Q: What is the target, and where does the binder sit on it?

A: It is a tail fiber assembly protein from a lambdoid prophage of Enterobacteriaceae. The binder, an antibody Fv, covers two helical stretches, the loop between them and the end of the chain. All structures and binding effects here are computed predictions, not measurements.

Q: The target sequence is: MPAVEAAEAQRQSLIDAAMASISLIQLKLQAGRKLTQAETTRLNAVLDYIDAVTATDTSTAPDVIWPELPEA

The starting binder is: VH: QVELVQSGAEVKKPGESLKISCKGSGYTFTDYLLGWVRQAPGKGLEWMGIILPKNGYTRYSPSFQGQVTISADKSISTAYLQWSSLKASDTAMYYCARVSDEYESIDFDYWGQGTLVTVSS VL: DIALTQPASVSGSPGQSITISCTGTSSDGGGFFYISWYQQHPGKAPKLMIYEDSKRPSGVSNRFSGSKSGNTASLTISGLQAEDEADYYCSSQEIIKSIIVFGGGTKLTVL

This is the structural model for those sequences.
């Protein structure tokens, strides 16, 4: 199952990159800070993307179609 | 009174390691984000990264990711900036700065005095 | 391309008002949210002068004012004084890349 294993590694890589793209937002939340409306909108868009990546079927590897992270 | 005190100036050769420090006092050190900012001689300010000392989580500027290590020892209210192998291009003034907890944006309300690092062969 | 662009220098005479601009470029469409301004005298650490586009920290003179329209922020110094001669940096967070950006800096000379 090397193609499925490669697709699962790609899923994790996409999730990791998405989480890195909001890391300042995460740090602010961990510091007990409020988010701006723009930050909240971005956070929700990234979380929706992560949900879509998590739900993507990798059993069709190598023919997996990944969601796109908005404006990243 | 909030104060950030940095370690003294350093003169190093390329390839050497270095760890400089920033000690916070007059506030609850673990509750505030702390950033590092570089200023090369005669140049502008560059954001290097930010840390939450409470848990050690960091965000590096992409320009500095993998080039430096930002850390903190919360038991002594001290943050660190560290190089494993200095380059001549690392010659700069390095500031630590606290992020205010009163504003919605990330703003550096108190700054250390700076640590001058000179790297020359 | 993500940058905050400032003029390299501005000058003014004592008692005049001057304005320093800061224009954001964000090719990923994220934009810059809330602009801050820092003053730096030679050999000294920067000092926060303006946050959230137009607000002043406690202890900053009301001669310093900030505004923002579209992707351009402005720092205005009224009643210019000799001690205002310094470098000025704008700064902001670019939301999509999750980074903090400083402008290139503006040297203010008081003639």
């Amino acid at each position: 199952m090397p193609a499925v294993e490669a697709a699962e590694a790609q899923r994790q890589s996409l999730i990791d990159a998405a989480m890195a793209s909001i890391s300042l937002i995460q740090l602010k939340l961990q510091a007990g800070r409020k988010l701006t409306q723009a930050e909240t909108t971005r956070l929700n868009a990234v979380l929706d993307y992560i949900d879509a990546v998590t739900a993507t079927d990798t059993s069709t590897a190598p023919d997996v179609i990944w969601p796109e992270l908005p404006e990243a | 009174q909030v104060e950030l005190v940095q370690s003294g100036a350093e003169v190093k050769k390329p390839g050497e390691s270095l760890k400089i420090s920033c000690k916070g006092s007059g506030y609850t050190f673990t509750d505030y984000l702390l950033g590092w900012v570089r200023q090369a001689p005669g140049k502008g300010l560059e954001w290097m990264g930010i840390i939450l000392p409470k848990n050690g989580y960091t965000r590096y500027s992409p320009s500095f990711q993998g080039q430096v290590t930002i850390s903190a020892d919360k038991s002594i209210s001290t943050a660190y900036l560290q190089w494993s192998s200095l380059k001549a291009s690392d010659t700069a003034m390095y500031y630590c700065a606290r992020v205010s907890d009163e504003y919605e944006s990330i703003d550096f309300d108190y700054w250390g005095q700076g640590t001058l690092v000179t790297v020359s062969s | 391309d993500i940058a905050l662009t400032q003029p390299a220098s501005v000058s003014g005479s004592p008692g005049q008002s001057i304005t320093i601009s800061c224009t954001g470029t964000s090719s990923d469409g994220g934009g810059f949210f809330y602009i801050s301004w820092y003053q730096q005298h030679p050999g000294k650490a920067p000092k926060l002068m303006i946050y959230e586009d137009s607000k002043r920290p406690s202890g900053v003179s009301n001669r310093f004012s900030g505004s923002k329209s579209g992707n351009t922020a402005s720092l205005t110094i009224s009643g210019l004084q000799a001690e205002d001669e310094a470098d000025y940096y704008c700064s902001s967070q670019e939301i999509i890349k999750s980074i903090i950006v400083f402008g290139g800096g503006t040297k203010l000379t008081v003639l």

I mark heavy and light chain residues H: and L:, leave target residues unprefixed, and number each chain sequentially. The parent is the best design so far. In the first trial, does H:R59E + H:Y103F diminish binding?

A: Yes, predicted binding is diminished, so the start remains the parent. There, H:Arg59 in CDR-H2 hydrogen-bonds to Ser23 and rests against Leu24, while H:Tyr103 in CDR-H3 has a backbone hydrogen bond with Arg33. The variant cannot be placed reliably on the target, and neither mutation can be blamed alone.

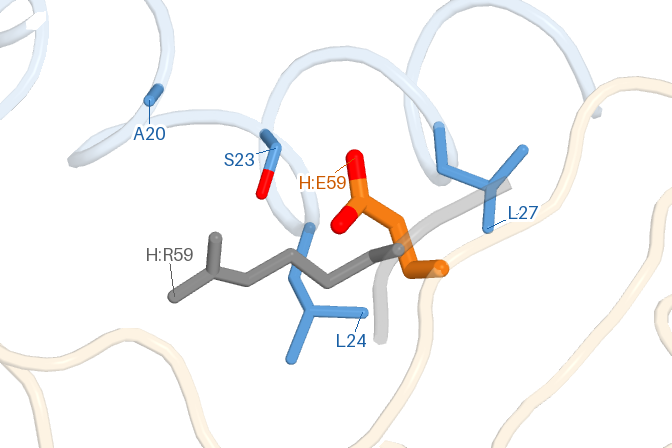
H:R59E, with the old side chain gray, the new one orange, and target residues Ala20, Ser23, Leu24 and Leu27 blue. In every panel, a dashed line is a polar contact in that particular model; the text goes by what most predictions agree on, which may be fewer bonds.

Q: Would H:Y57N bind more weakly than the parent, or more strongly?

A: More strongly, the prediction says, and it becomes the parent. This CDR-H2 tyrosine leans on Gln30, whereas asparagine hydrogen-bonds to it. A small amide, able to donate and accept hydrogen bonds, probably suits glutamine better than a ring does.

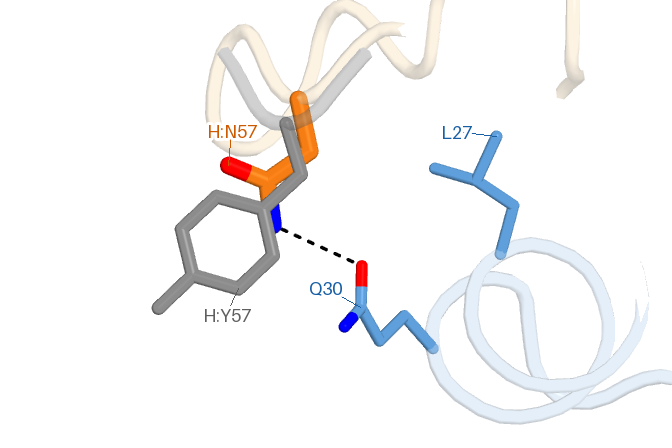
H:Y57N beside Leu27 and Gln30.

Q: Is H:E104D tolerated without loss of affinity?

A: Yes, with predicted affinity about unchanged, so the parent stays. Both acids at this CDR-H3 position contact Thr36 and make a backbone hydrogen bond with Lys28, so the extra length of glutamate seems unnecessary.

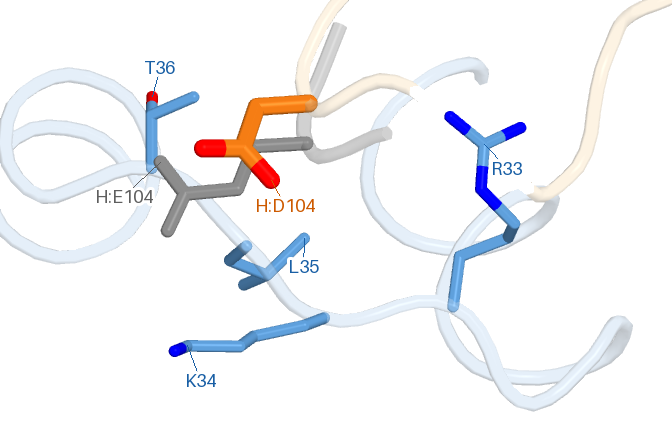
H:E104D with Arg33, Lys34, Leu35 and Thr36.

Q: Up, down or flat: how does H:D31A affect binding?

A: Flat, as modelled, and it is not kept. Either residue at this CDR-H1 position only grazes the target's Ala31. Elsewhere, H:Lys54 gains a hydrogen bond to the Gln30 backbone and L:Ile96 meets Arg42, without evident benefit.

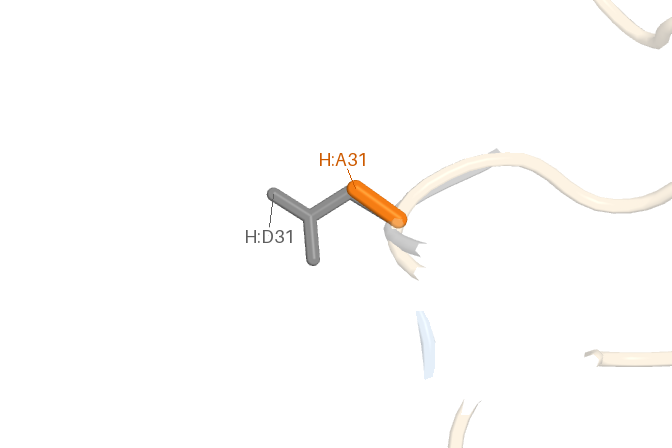
H:D31A, with no target residue near enough to draw.

Q: How does binding shift, if at all, with H:L52Q?

A: It is predicted to shift sharply downward, and the parent stands. H:Leu52 in CDR-H2 lies against Gln30 and Ala31. The variant has no dependable bound arrangement, but a plausible reading is that this spot needs nonpolar packing that glutamine supplies poorly.

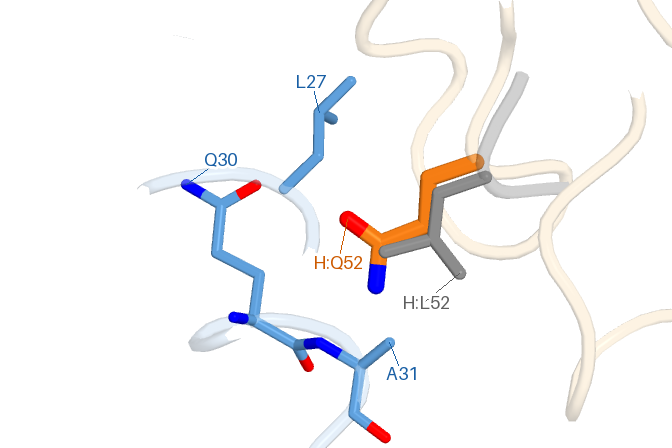
H:L52Q with Leu27, Gln30 and Ala31.

Q: Is binding diminished with L:F33K?

A: No, predicted binding is enhanced, making this the parent. In CDR-L1, phenylalanine touches Ala38 and Glu39, while lysine keeps only Ala38. Meanwhile L:Ile95 picks up both, and H:Arg59 settles against Ser23. The gain may come from those adjustments, or from replacing an oily ring near an acid with a polar group. No salt bridge appears.

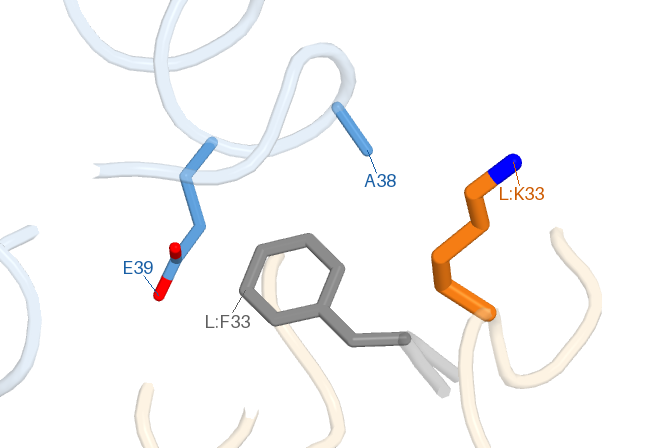
L:F33K beside Ala38 and Glu39.

Q: Would H:S100R make binding weaker or stronger?

A: Much weaker, by prediction, so it is dropped. H:Ser100 in CDR-H3 has a backbone hydrogen bond with Arg33, which the new arginine hardly reaches. H:Leu33 also loses its packing with Leu27, and H:Arg59 with Ser23 and Leu24, though the light chain gains contacts with Thr36 and Lys28. A bulky positive side chain near Arg33 may unsettle the whole fit.

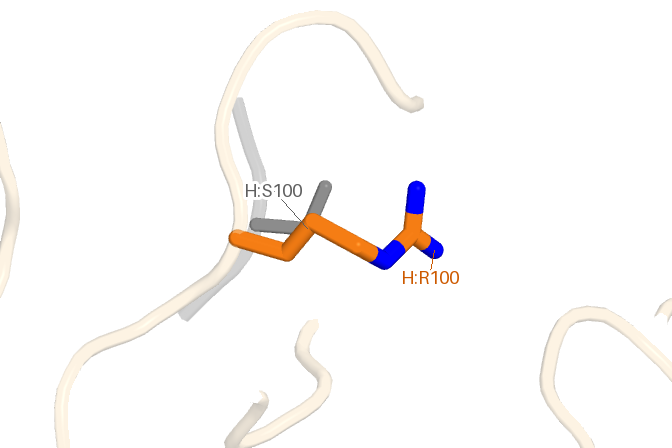
H:S100R, with no target residue close enough to show.

Q: Is H:I106V + L:Y34W tolerated without loss of affinity?

A: No, much of the computed affinity is lost, and the parent is retained. H:Ile106 in CDR-H3 spans Leu24 and Lys28, but the shorter valine reaches only Lys28. In CDR-L1, L:Tyr34 sits against Thr36, which tryptophan merely brushes. H:Ile50 gains contact with Leu24, while H:Arg59 loses its packing with Ser23. Looser packing at either mutated site could be responsible.

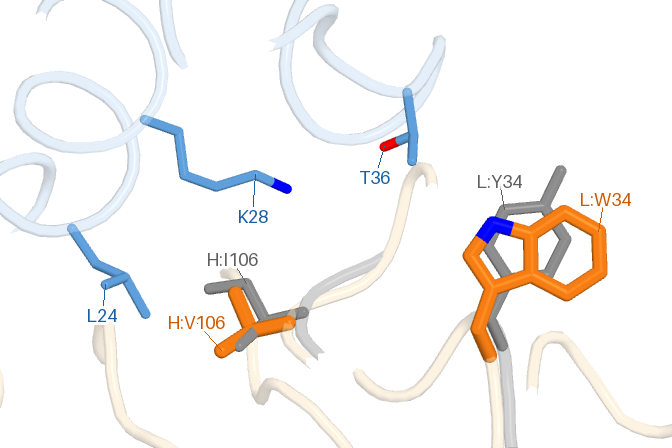
H:I106V + L:Y34W with Leu24, Lys28 and Thr36.

Q: Up, down or flat for H:D101G + L:K33D?

A: Up, in the prediction, and both mutations enter the parent. Position H:101 in CDR-H3 scarcely meets Arg33 before or after. L:Asp33 trades lysine's Ala38 contact for packing and a hydrogen bond with Thr36, despite the like charge of nearby Glu39. L:Ile100 gains Leu24, while other binder residues give up contacts with Ala31, Glu39 and Ser21. The new hydrogen bond may help, but this trial cannot separate the mutations.

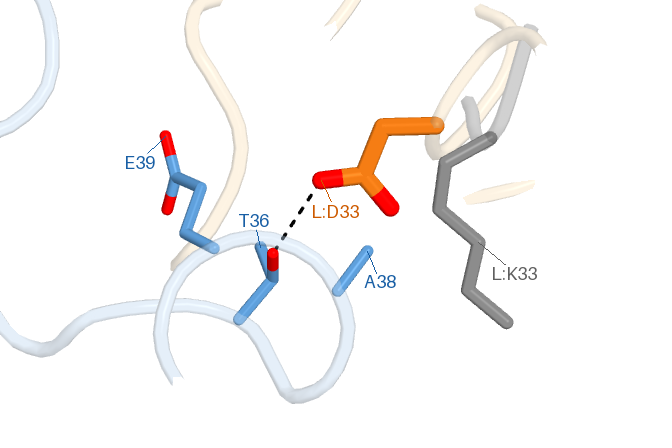
L:K33D with Thr36, Ala38 and Glu39.

Q: Does binding shift with H:N55D + L:I95L?

A: No appreciable shift is predicted, and neither is kept. Aspartate loses the hydrogen bond from H:Asn55 in CDR-H2 to Gln30, and leucine loosens the hold of L:Ile95 in CDR-L3 on Ala38 and Arg42. New contacts may compensate: H:Lys54 bonds to the Gln30 backbone, and L:Ser98 meets Ile22.

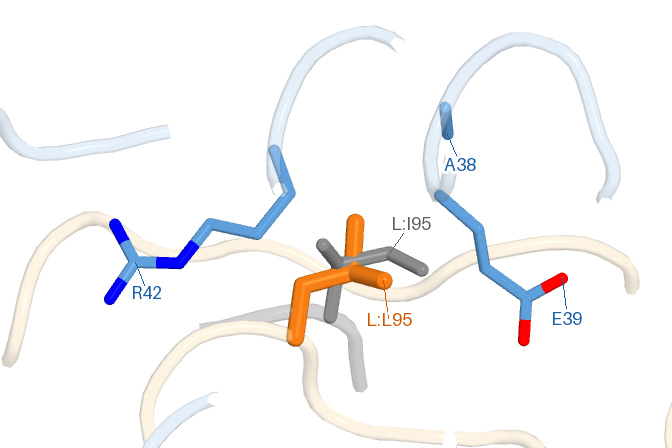
L:I95L with Ala38, Glu39 and Arg42.

Q: Does H:G101Y + L:I95V diminish binding?

A: No, modelled binding is about the same, and the parent stays. Tyrosine adds packing against Arg33, and valine keeps Ala38 and Arg42 while adding Glu39. L:Ile96 loses Glu71, which may offset these additions.

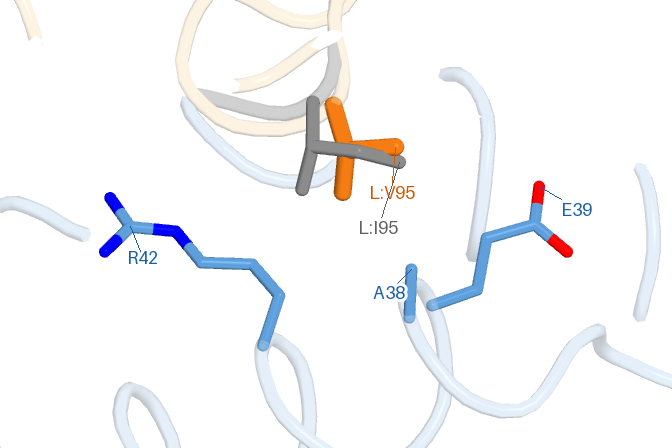
L:I95V with Ala38, Glu39 and Arg42.

Q: Would H:Y32Q bind more weakly or more strongly?

A: Probably neither; the predictions are roughly equal, so tyrosine stays. H:Tyr32 in CDR-H1 only skims Arg33, and glutamine makes no lasting contact, so there seems little to lose.

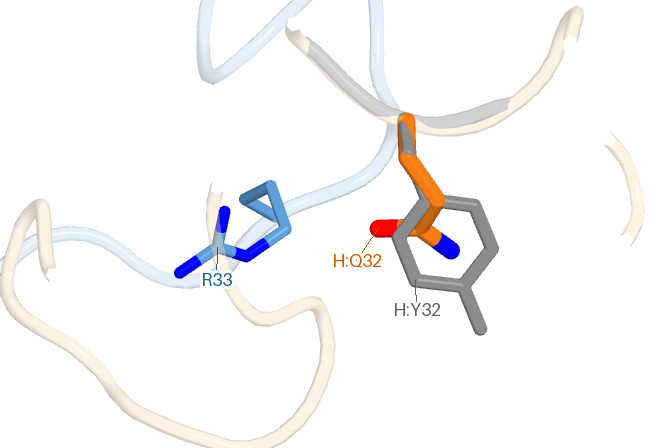
H:Y32Q near Arg33.

Q: Is H:I50Y + L:I100Y tolerated?

A: No, predicted affinity falls, and the pair is set aside. H:Ile50 in CDR-H2 lightly touches Leu24 and Leu27, and tyrosine there packs against Leu24. In CDR-L3, however, L:Ile100 gives way to a tyrosine that no longer holds Leu24. H:Leu33 also loses Lys28, although H:Glu104 gains a salt bridge with Lys34. Two large rings may crowd this patch.

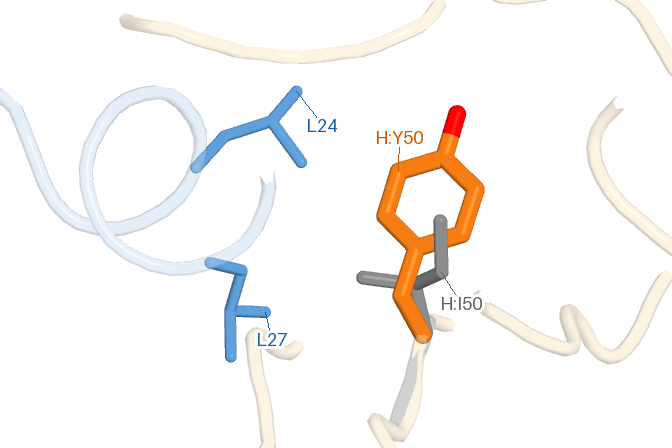
H:I50Y beside Leu24 and Leu27.

Q: Up, down or flat for H:G101S?

A: Flat, as computed, so glycine stays. Serine makes fuller contact with Arg33, but, as with tyrosine earlier, that seems to add little.

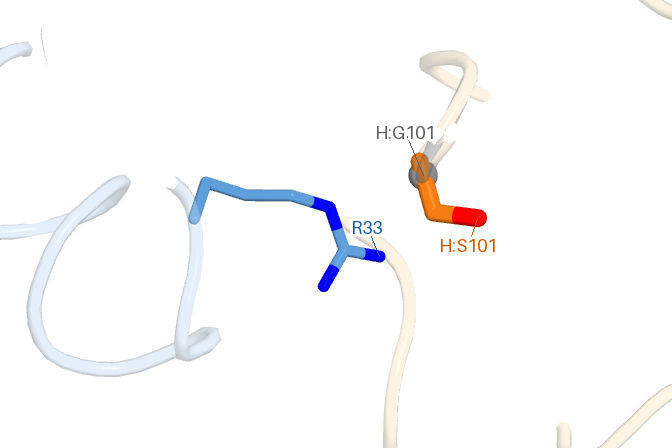
H:G101S near Arg33.

Q: How does binding shift, if at all, with H:R59Y + L:S98K?

A: Steeply downward in the prediction, so neither is adopted. Tyrosine touches Ser23 and Leu24 but lacks arginine's hydrogen bond to Ser23. In CDR-L3, L:Ser98 hydrogen-bonds to the backbone of Ser23 and Leu24, whereas lysine lies against Leu24 and Ile25 and forms a salt bridge with Glu39. L:Gln93 and L:Ile100 lose Leu24, while H:Leu33 and H:Ile50 gain packing. The new contacts apparently cannot replace the lost ones.

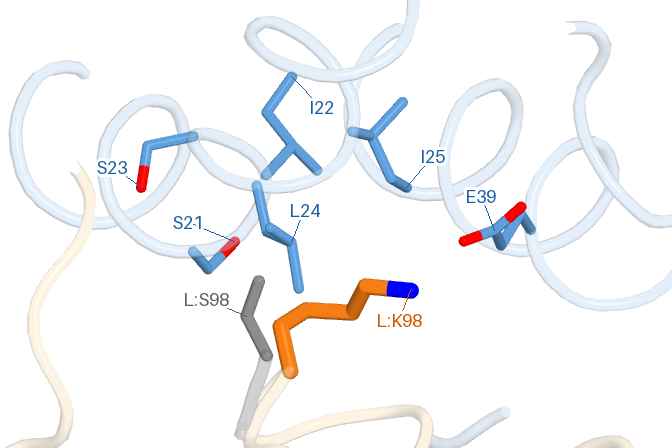
L:S98K with Ser21 through Ile25 and Glu39.

Q: Which design is best overall?

A: The one carrying H:Y57N + H:D101G + L:F33D relative to the start, which it far surpasses in predicted binding. Its sequence is: VH: QVELVQSGAEVKKPGESLKISCKGSGYTFTDYLLGWVRQAPGKGLEWMGIILPKNGNTRYSPSFQGQVTISADKSISTAYLQWSSLKASDTAMYYCARVSGEYESIDFDYWGQGTLVTVSS VL: DIALTQPASVSGSPGQSITISCTGTSSDGGGFDYISWYQQHPGKAPKLMIYEDSKRPSGVSNRFSGSKSGNTASLTISGLQAEDEADYYCSSQEIIKSIIVFGGGTKLTVL

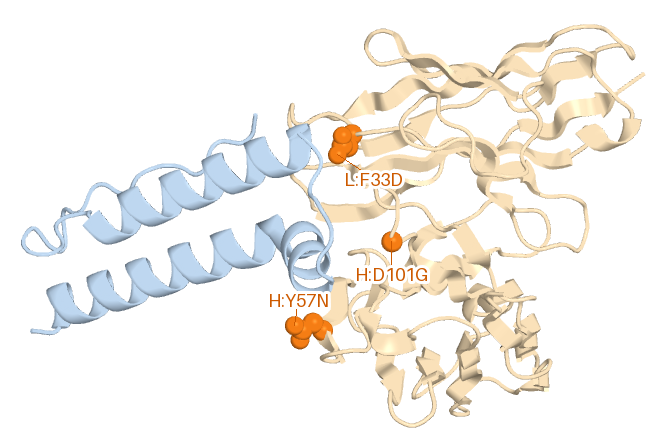
The whole final complex, with the target pale blue, the binder pale orange and side chains that differ from the start as orange spheres.

Q: What does this target want from a binder?

A: The predictions favor aliphatic side chains along the helix from Leu24 to Ala31: H:Leu52, H:Leu33, H:Ile106 and L:Ile100. Around them they favor hydrogen bonds, from H:Asn57 to Gln30, H:Arg59 to Ser23, L:Gln93 to Glu39, and the small L:Ser98 to the target backbone. At L:33 they prefer a polar residue to phenylalanine, with aspartate joining L:Tyr34 at Thr36. Positions H:31, H:32, H:55, H:101, H:104 and L:95 accept the alternatives tried.

They disfavor glutamine at H:52 and arginine at H:100. On the evidence of paired mutations, they also argue against thinning or crowding the packing around Leu24, and against giving up the hydrogen bonds at Ser23 and Leu24, even in exchange for a salt bridge.